Designing a minibinder against a lipocalin-like protein

The target is a lipocalin-like domain-containing protein from Gammaproteobacteria, and the binder is a 70-residue helical miniprotein. All structures and binding outcomes here are computed predictions, and none comes from an assay.

Target sequence: MKCPMLVCLAFLAGSVSANAKSDFSEEDFARLGFLQGQWQGTGPDGALFYEQYAFEGTHRLVSSRYADANFDEVTDRSVVELAAGSITSSWDVYRWQASEVVDGKACFDPVAAPSRFCWERIDTRTVHVTQQWDGEDGQPQSHVVVLQRLD

Starting design: MAKKLGLTPEQRKYLEHLLEIVMRRYAERKGLDPDAEFSREQIREAVRTAYQINPELHFLLMMALEEEEQ

The binder sits against the target's β-strands and adjoining loops. Its first helix runs along target W91, Y94 and P114, its second reaches target D45 and F49, and its third lies against target P44, W96 and W133. Each candidate is compared with the working design, the best one so far.

1. If you make R25Q and L57F in this binder, predicted binding goes down sharply. Neutral glutamine gives up the salt bridge from R25 to target D76. F57 meets the same target residues as leucine (W91, Y94, W96 and P114), though it may fit them less well. Either edit could be responsible, and neither is kept.

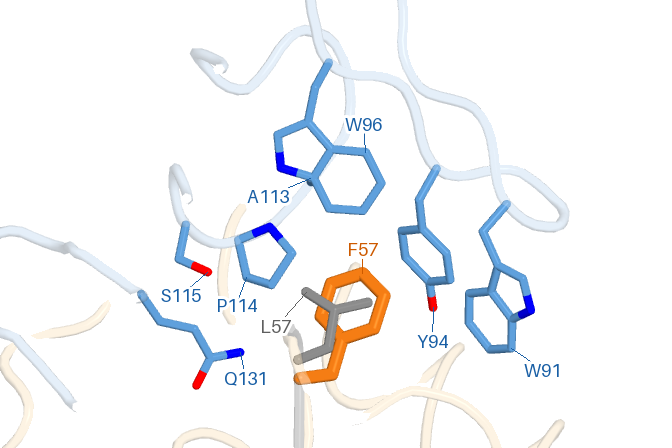
L57F is shown among target W91, Y94, W96 and P114, with the old side chain gray, the new one orange and target residues blue. Here and below, any dashes link polar atoms that lie close in one sampled model; the text follows the consensus of the predictions, so the two can differ.

2. In the M62Y and L65V variant, the predicted interaction is strengthened. Y62 rests on target P44 as methionine did, and an aromatic face may suit the proline ring better. Binder position 65 makes no lasting contact before or after, while binder L60 gains a backbone hydrogen bond to target Q131. This pair enters the working design.

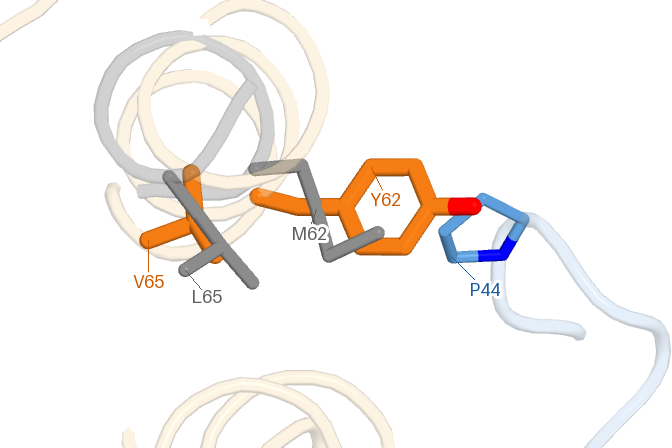
M62Y and L65V are shown with target P44.

3. If I21V and L57Y were made, modeled binding would probably be severely compromised. The shorter V21 still touches target W91 but loses D92. Y57 also keeps W91, but loses target Y94, W96, P114 and a backbone hydrogen bond to Q131. A large ring with a polar tip may not fit where leucine sits. The candidate is dropped.

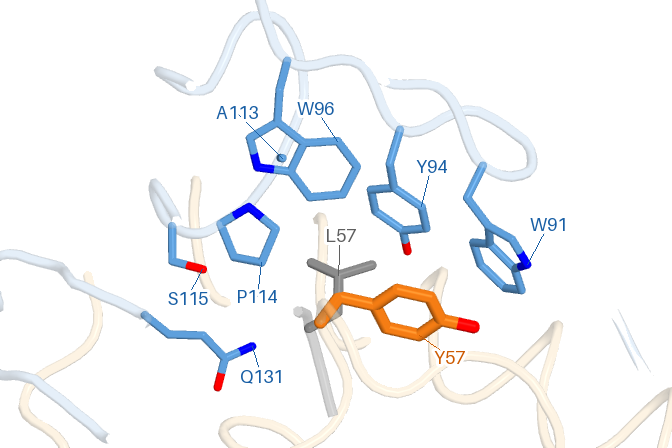
L57Y is shown with target W91, Y94, W96 and P114.

4. Modeling suggests that, upon Y14V and I21W, the binder loses much of its affinity. V14 retains target Y94 and P114 but no longer reaches A112 and A113. W21 contacts only target W91, and binder R25 loses its salt bridge. Shrinking one side chain while enlarging another plausibly unsettles the first helix, so the working design stands.

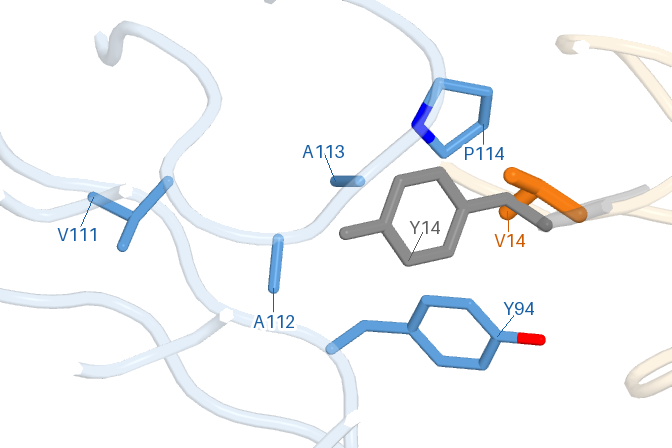
Y14V is shown beside target Y94, A112, A113 and P114.

5. Per the model, binding after L7R and I53Q moves steeply downward. The complex cannot be placed reliably, so the new contacts are unknown. Binder L7 only grazed target W133 and E136, whereas I53 lay against target W91 and made a backbone hydrogen bond to R65. Putting polar glutamine beside that tryptophan is one possible cause. Both edits are discarded.

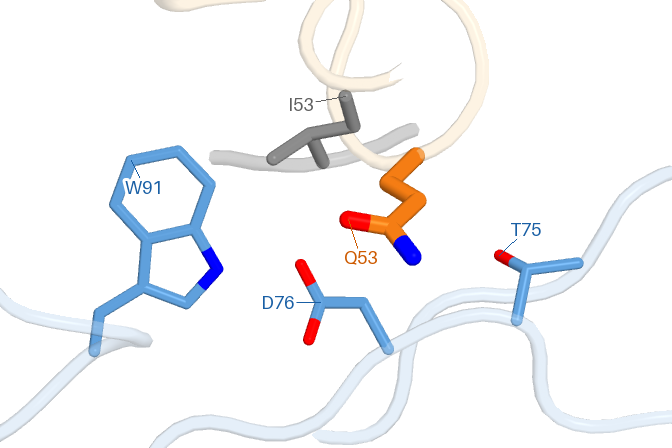
I53Q is shown near target T75, D76 and W91.

6. If you make R25L and L60T, predicted binding falls a long way. Again no dependable binding arrangement emerges. Leucine cannot pair with the charge of target D76, and small, polar threonine is probably a poor substitute for L60 against target P114 and W133. Neither edit is carried forward.

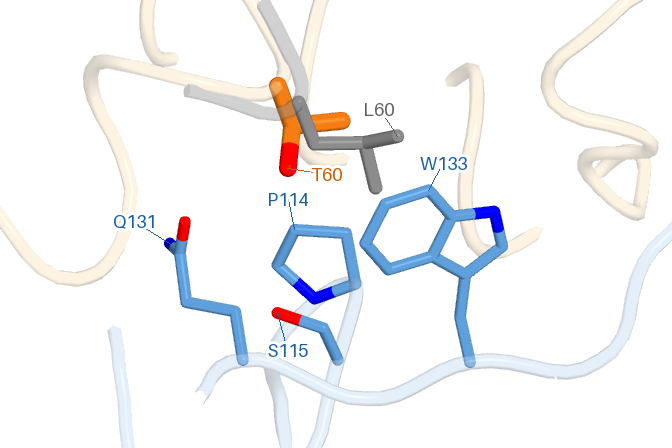
L60T is shown with target P114, S115, Q131 and W133.

7. In the R12P and Y14L variant, the modeled interaction is greatly weakened. L14 keeps the tyrosine's partners, and R12 had only brushed target E136. The binder shifts, however, and its G6, T8 and Q11 lose contacts with target E136 and D134. Proline lacks the backbone NH that a helix needs, so distortion of the first helix is a reasonable suspect. The candidate is set aside.

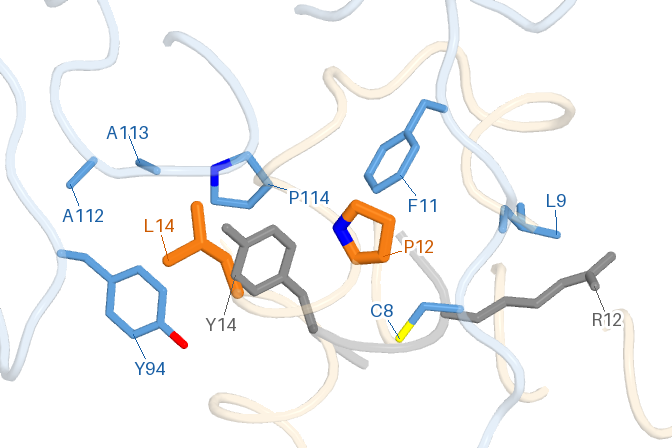
Y14L and R12P are shown with target residues including Y94, A112, A113 and P114.

8. If R48N and L57F were made, predicted binding would probably be compromised. N48 hardly reaches target D45, with which arginine formed a salt bridge. F57 keeps leucine's hydrophobic neighbors but loses the backbone hydrogen bond to target Q131. As in candidate 1, phenylalanine arrives alongside a broken salt bridge, so its own effect is unresolved. The working design is unchanged.

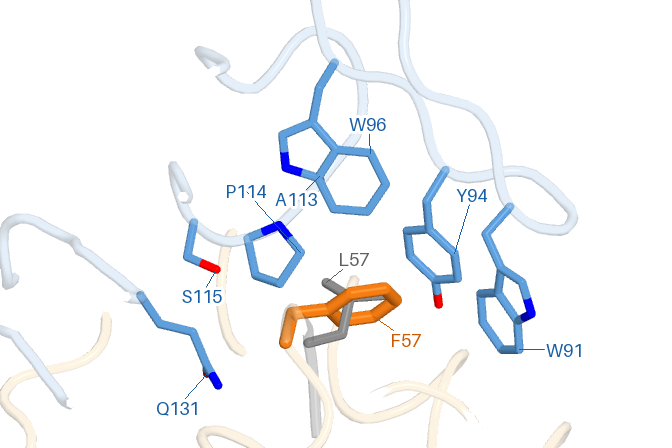
L57F is shown with target W91, Y94, W96 and Q131.

9. Modeling suggests that, upon L18F and Q52R, the binder gains affinity. F18 keeps leucine's contacts with target W91 and Y94, now offering an aromatic ring to aromatic neighbors. R52 exchanges packing on target F49 for a hydrogen bond to the backbone of target L48. Either could help. The binder also sheds the G6, T8 and Q11 contacts lost in candidate 7, so these appear dispensable here. Both edits are adopted.

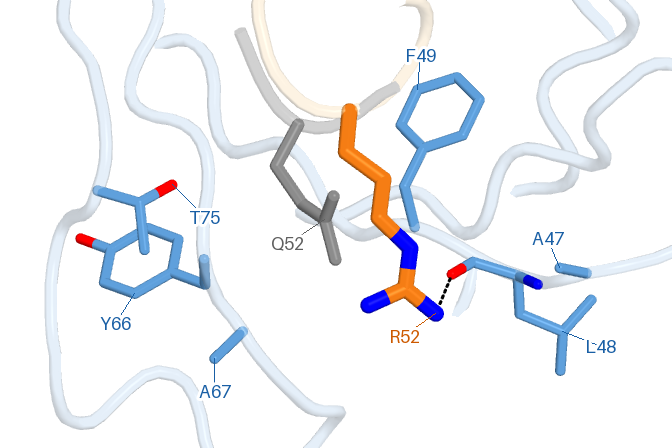
Q52R is shown near target L48, F49, A67 and T75.

10. Per the model, binding after Q11R and L60F moves downward. R11 reproduces glutamine's contacts with target P114. F60 keeps target W133 but trades P114 for S115 and Q131, and binder Y51 loses target G43 and P44. The larger ring may nudge the binder out of position, although new hydrogen bonds elsewhere make that reading uncertain. The edits are not retained.

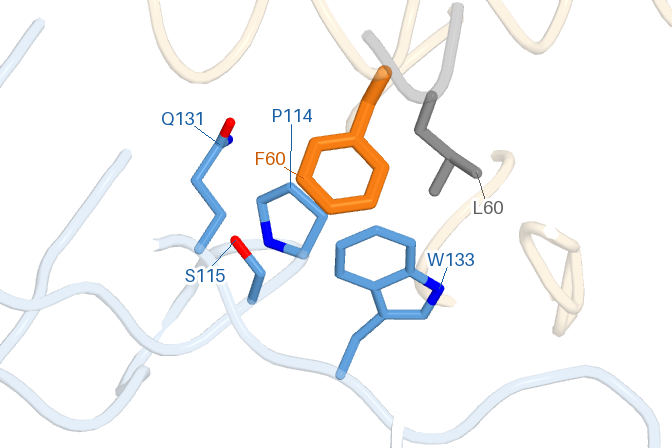
L60F is shown among target P114, S115, Q131 and W133.

11. If you make K3F and F59A, predicted binding stays roughly where it is. Binder position 3 has no persistent contact in either form. A59 loses target P44 but still meets W133 and H143 and now lies against Q131, suggesting that a large ring is unnecessary here. With no clear gain, the working design remains.

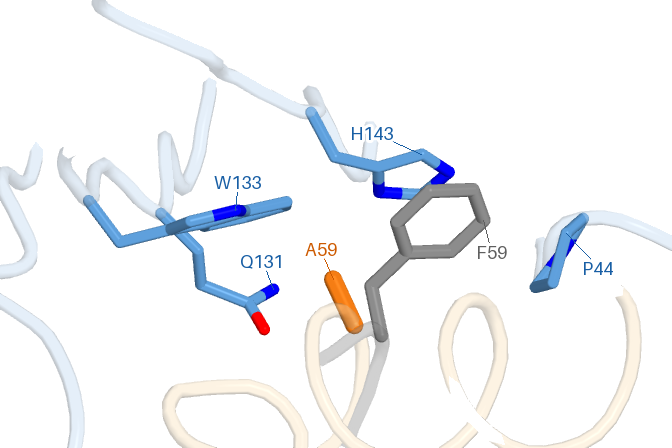
F59A is shown with target P44, Q131, W133 and H143.

12. In the G6N and F59V variant, the computed interaction is strengthened. Glycine scarcely touched target E136, whereas N6 makes a backbone hydrogen bond to it, and both hydrogen-bonds to and rests against target D137. Nearby, binder L5 gains target W133 and Q141. Compact V59 gives up target W133 but fits against P44, Q131 and H143. A better anchored N-terminal loop may explain the gain, though the edits are not tested separately. Both join the working design.

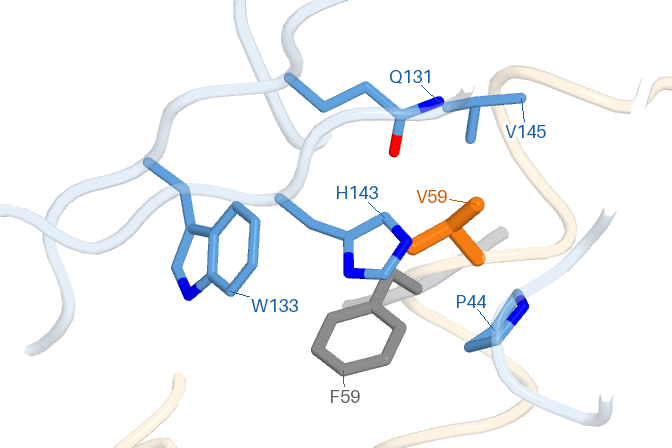
F59V is shown with target P44, Q131, W133 and H143.

13. If K4L and P55Y were made, modeled binding would probably be compromised. L4 loses lysine's faint contact with target Q141. Y55 leaves target R65, reaches V129 and hydrogen-bonds to target Y53, W119 and Q131, while binder L5 and V59 lose target Q141 and P44, respectively. The added contacts bring no net benefit, perhaps because rigid proline suits the start of the third helix. The candidate is dropped.

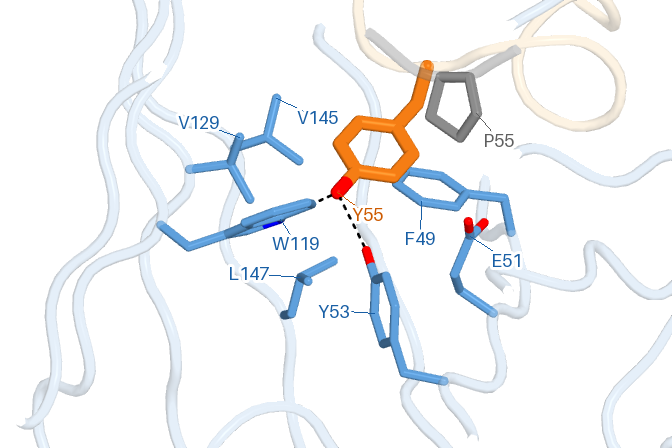
P55Y is shown with target F49, E51, Y53, W119 and V129.

14. Modeling suggests that, upon Y14M and I53W, the binder loses affinity. M14 keeps the backbone hydrogen bond to target Y94 but no longer packs against it. Binder W53 stays on target W91, adds a backbone hydrogen bond to it and reaches D76. Lost aromatic packing at position 14 or crowding at 53 could outweigh these additions. Neither edit is kept.

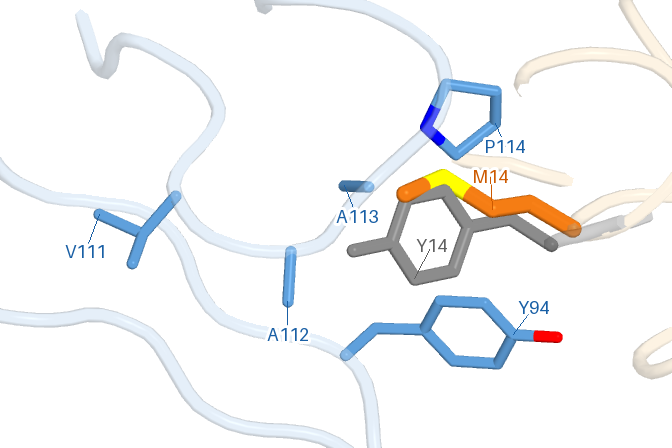
Y14M is shown beside target Y94, A112, A113 and P114.

15. Per the model, binding after I21N and N54L moves far downward. N21 exchanges hydrophobic contact with target W91 for a hydrogen bond to D92. L54 touches W91 as asparagine did, but binder L57 loses it. Poorer coverage of this tryptophan is a plausible cause, and leucine may also suit the turn between helices less well. The working design stands.

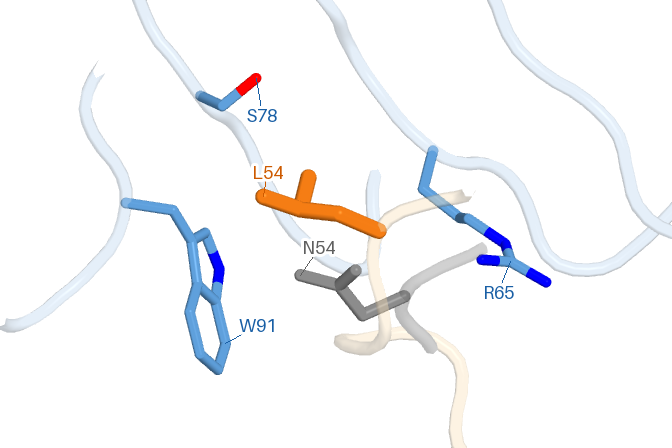
N54L is shown with target R65, S78 and W91.

16. If you make I21M and V59A, predicted binding goes down. M21 keeps target W91 and adds D92. A59 loses target P44 and picks up W133, while binder L5 and N6 lose their hydrogen bonds to target Q141, E136 and D137. Alanine was tolerated in candidate 11, so the cost may come from flexible methionine or from losing an advantage specific to valine. Both edits are discarded.

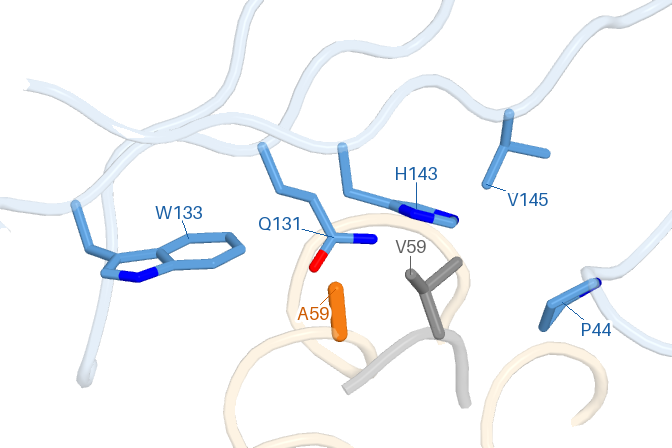
V59A is shown with target P44, Q131, W133 and H143.

17. In the F18K and R52N variant, the predicted interaction is greatly weakened. The model finds no trustworthy placement for the binder. Lysine puts a charge where F18 lay against target W91, and asparagine may be too short to replace R52, which in the working design lies along target A67 and T75. Either could disrupt the interface, and neither is kept.

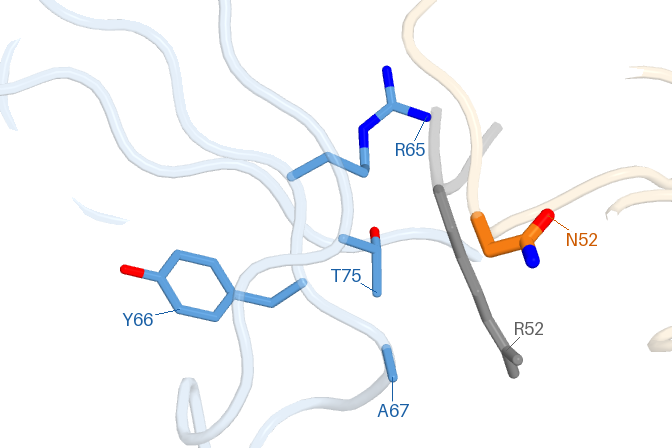
R52N is shown near target R65, Y66, A67 and T75.

The best design overall is candidate 12, which carries G6N, L18F, Q52R, F59V, M62Y and L65V and is predicted to bind far better than the starting design.

Final design: MAKKLNLTPEQRKYLEHFLEIVMRRYAERKGLDPDAEFSREQIREAVRTAYRINPELHVLLYMAVEEEEQ

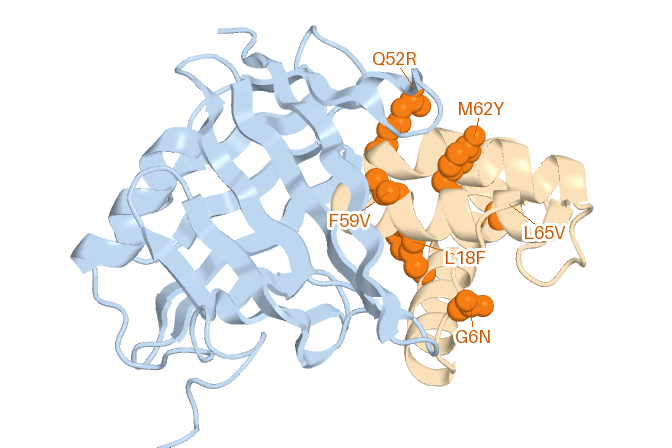
The final complex is shown with the target pale blue, the binder pale orange and side chains that differ from the start as orange spheres.

Because the edits come in pairs, preferences at single positions are inferences. The predictions favor hydrophobic coverage of target W91, Y94, P114 and W133, supplied by aromatic side chains at binder positions 14 and 18, isoleucines at 21 and 53, and leucines at 57 and 60. Around target P44, they favor a compact valine at binder position 59 and tyrosine at 62.

At the edges, they favor binder R25 facing target D76, R52 beside target T75, and N6 hydrogen-bonding to the target loop at E136 and D137, with binder R48 and P55 left in place. They argue against polar or charged replacements in the hydrophobic patch, bulkier side chains at binder positions 21, 53, 55, 57 and 60, proline within the first helix, and giving up salt bridges to the target's aspartates.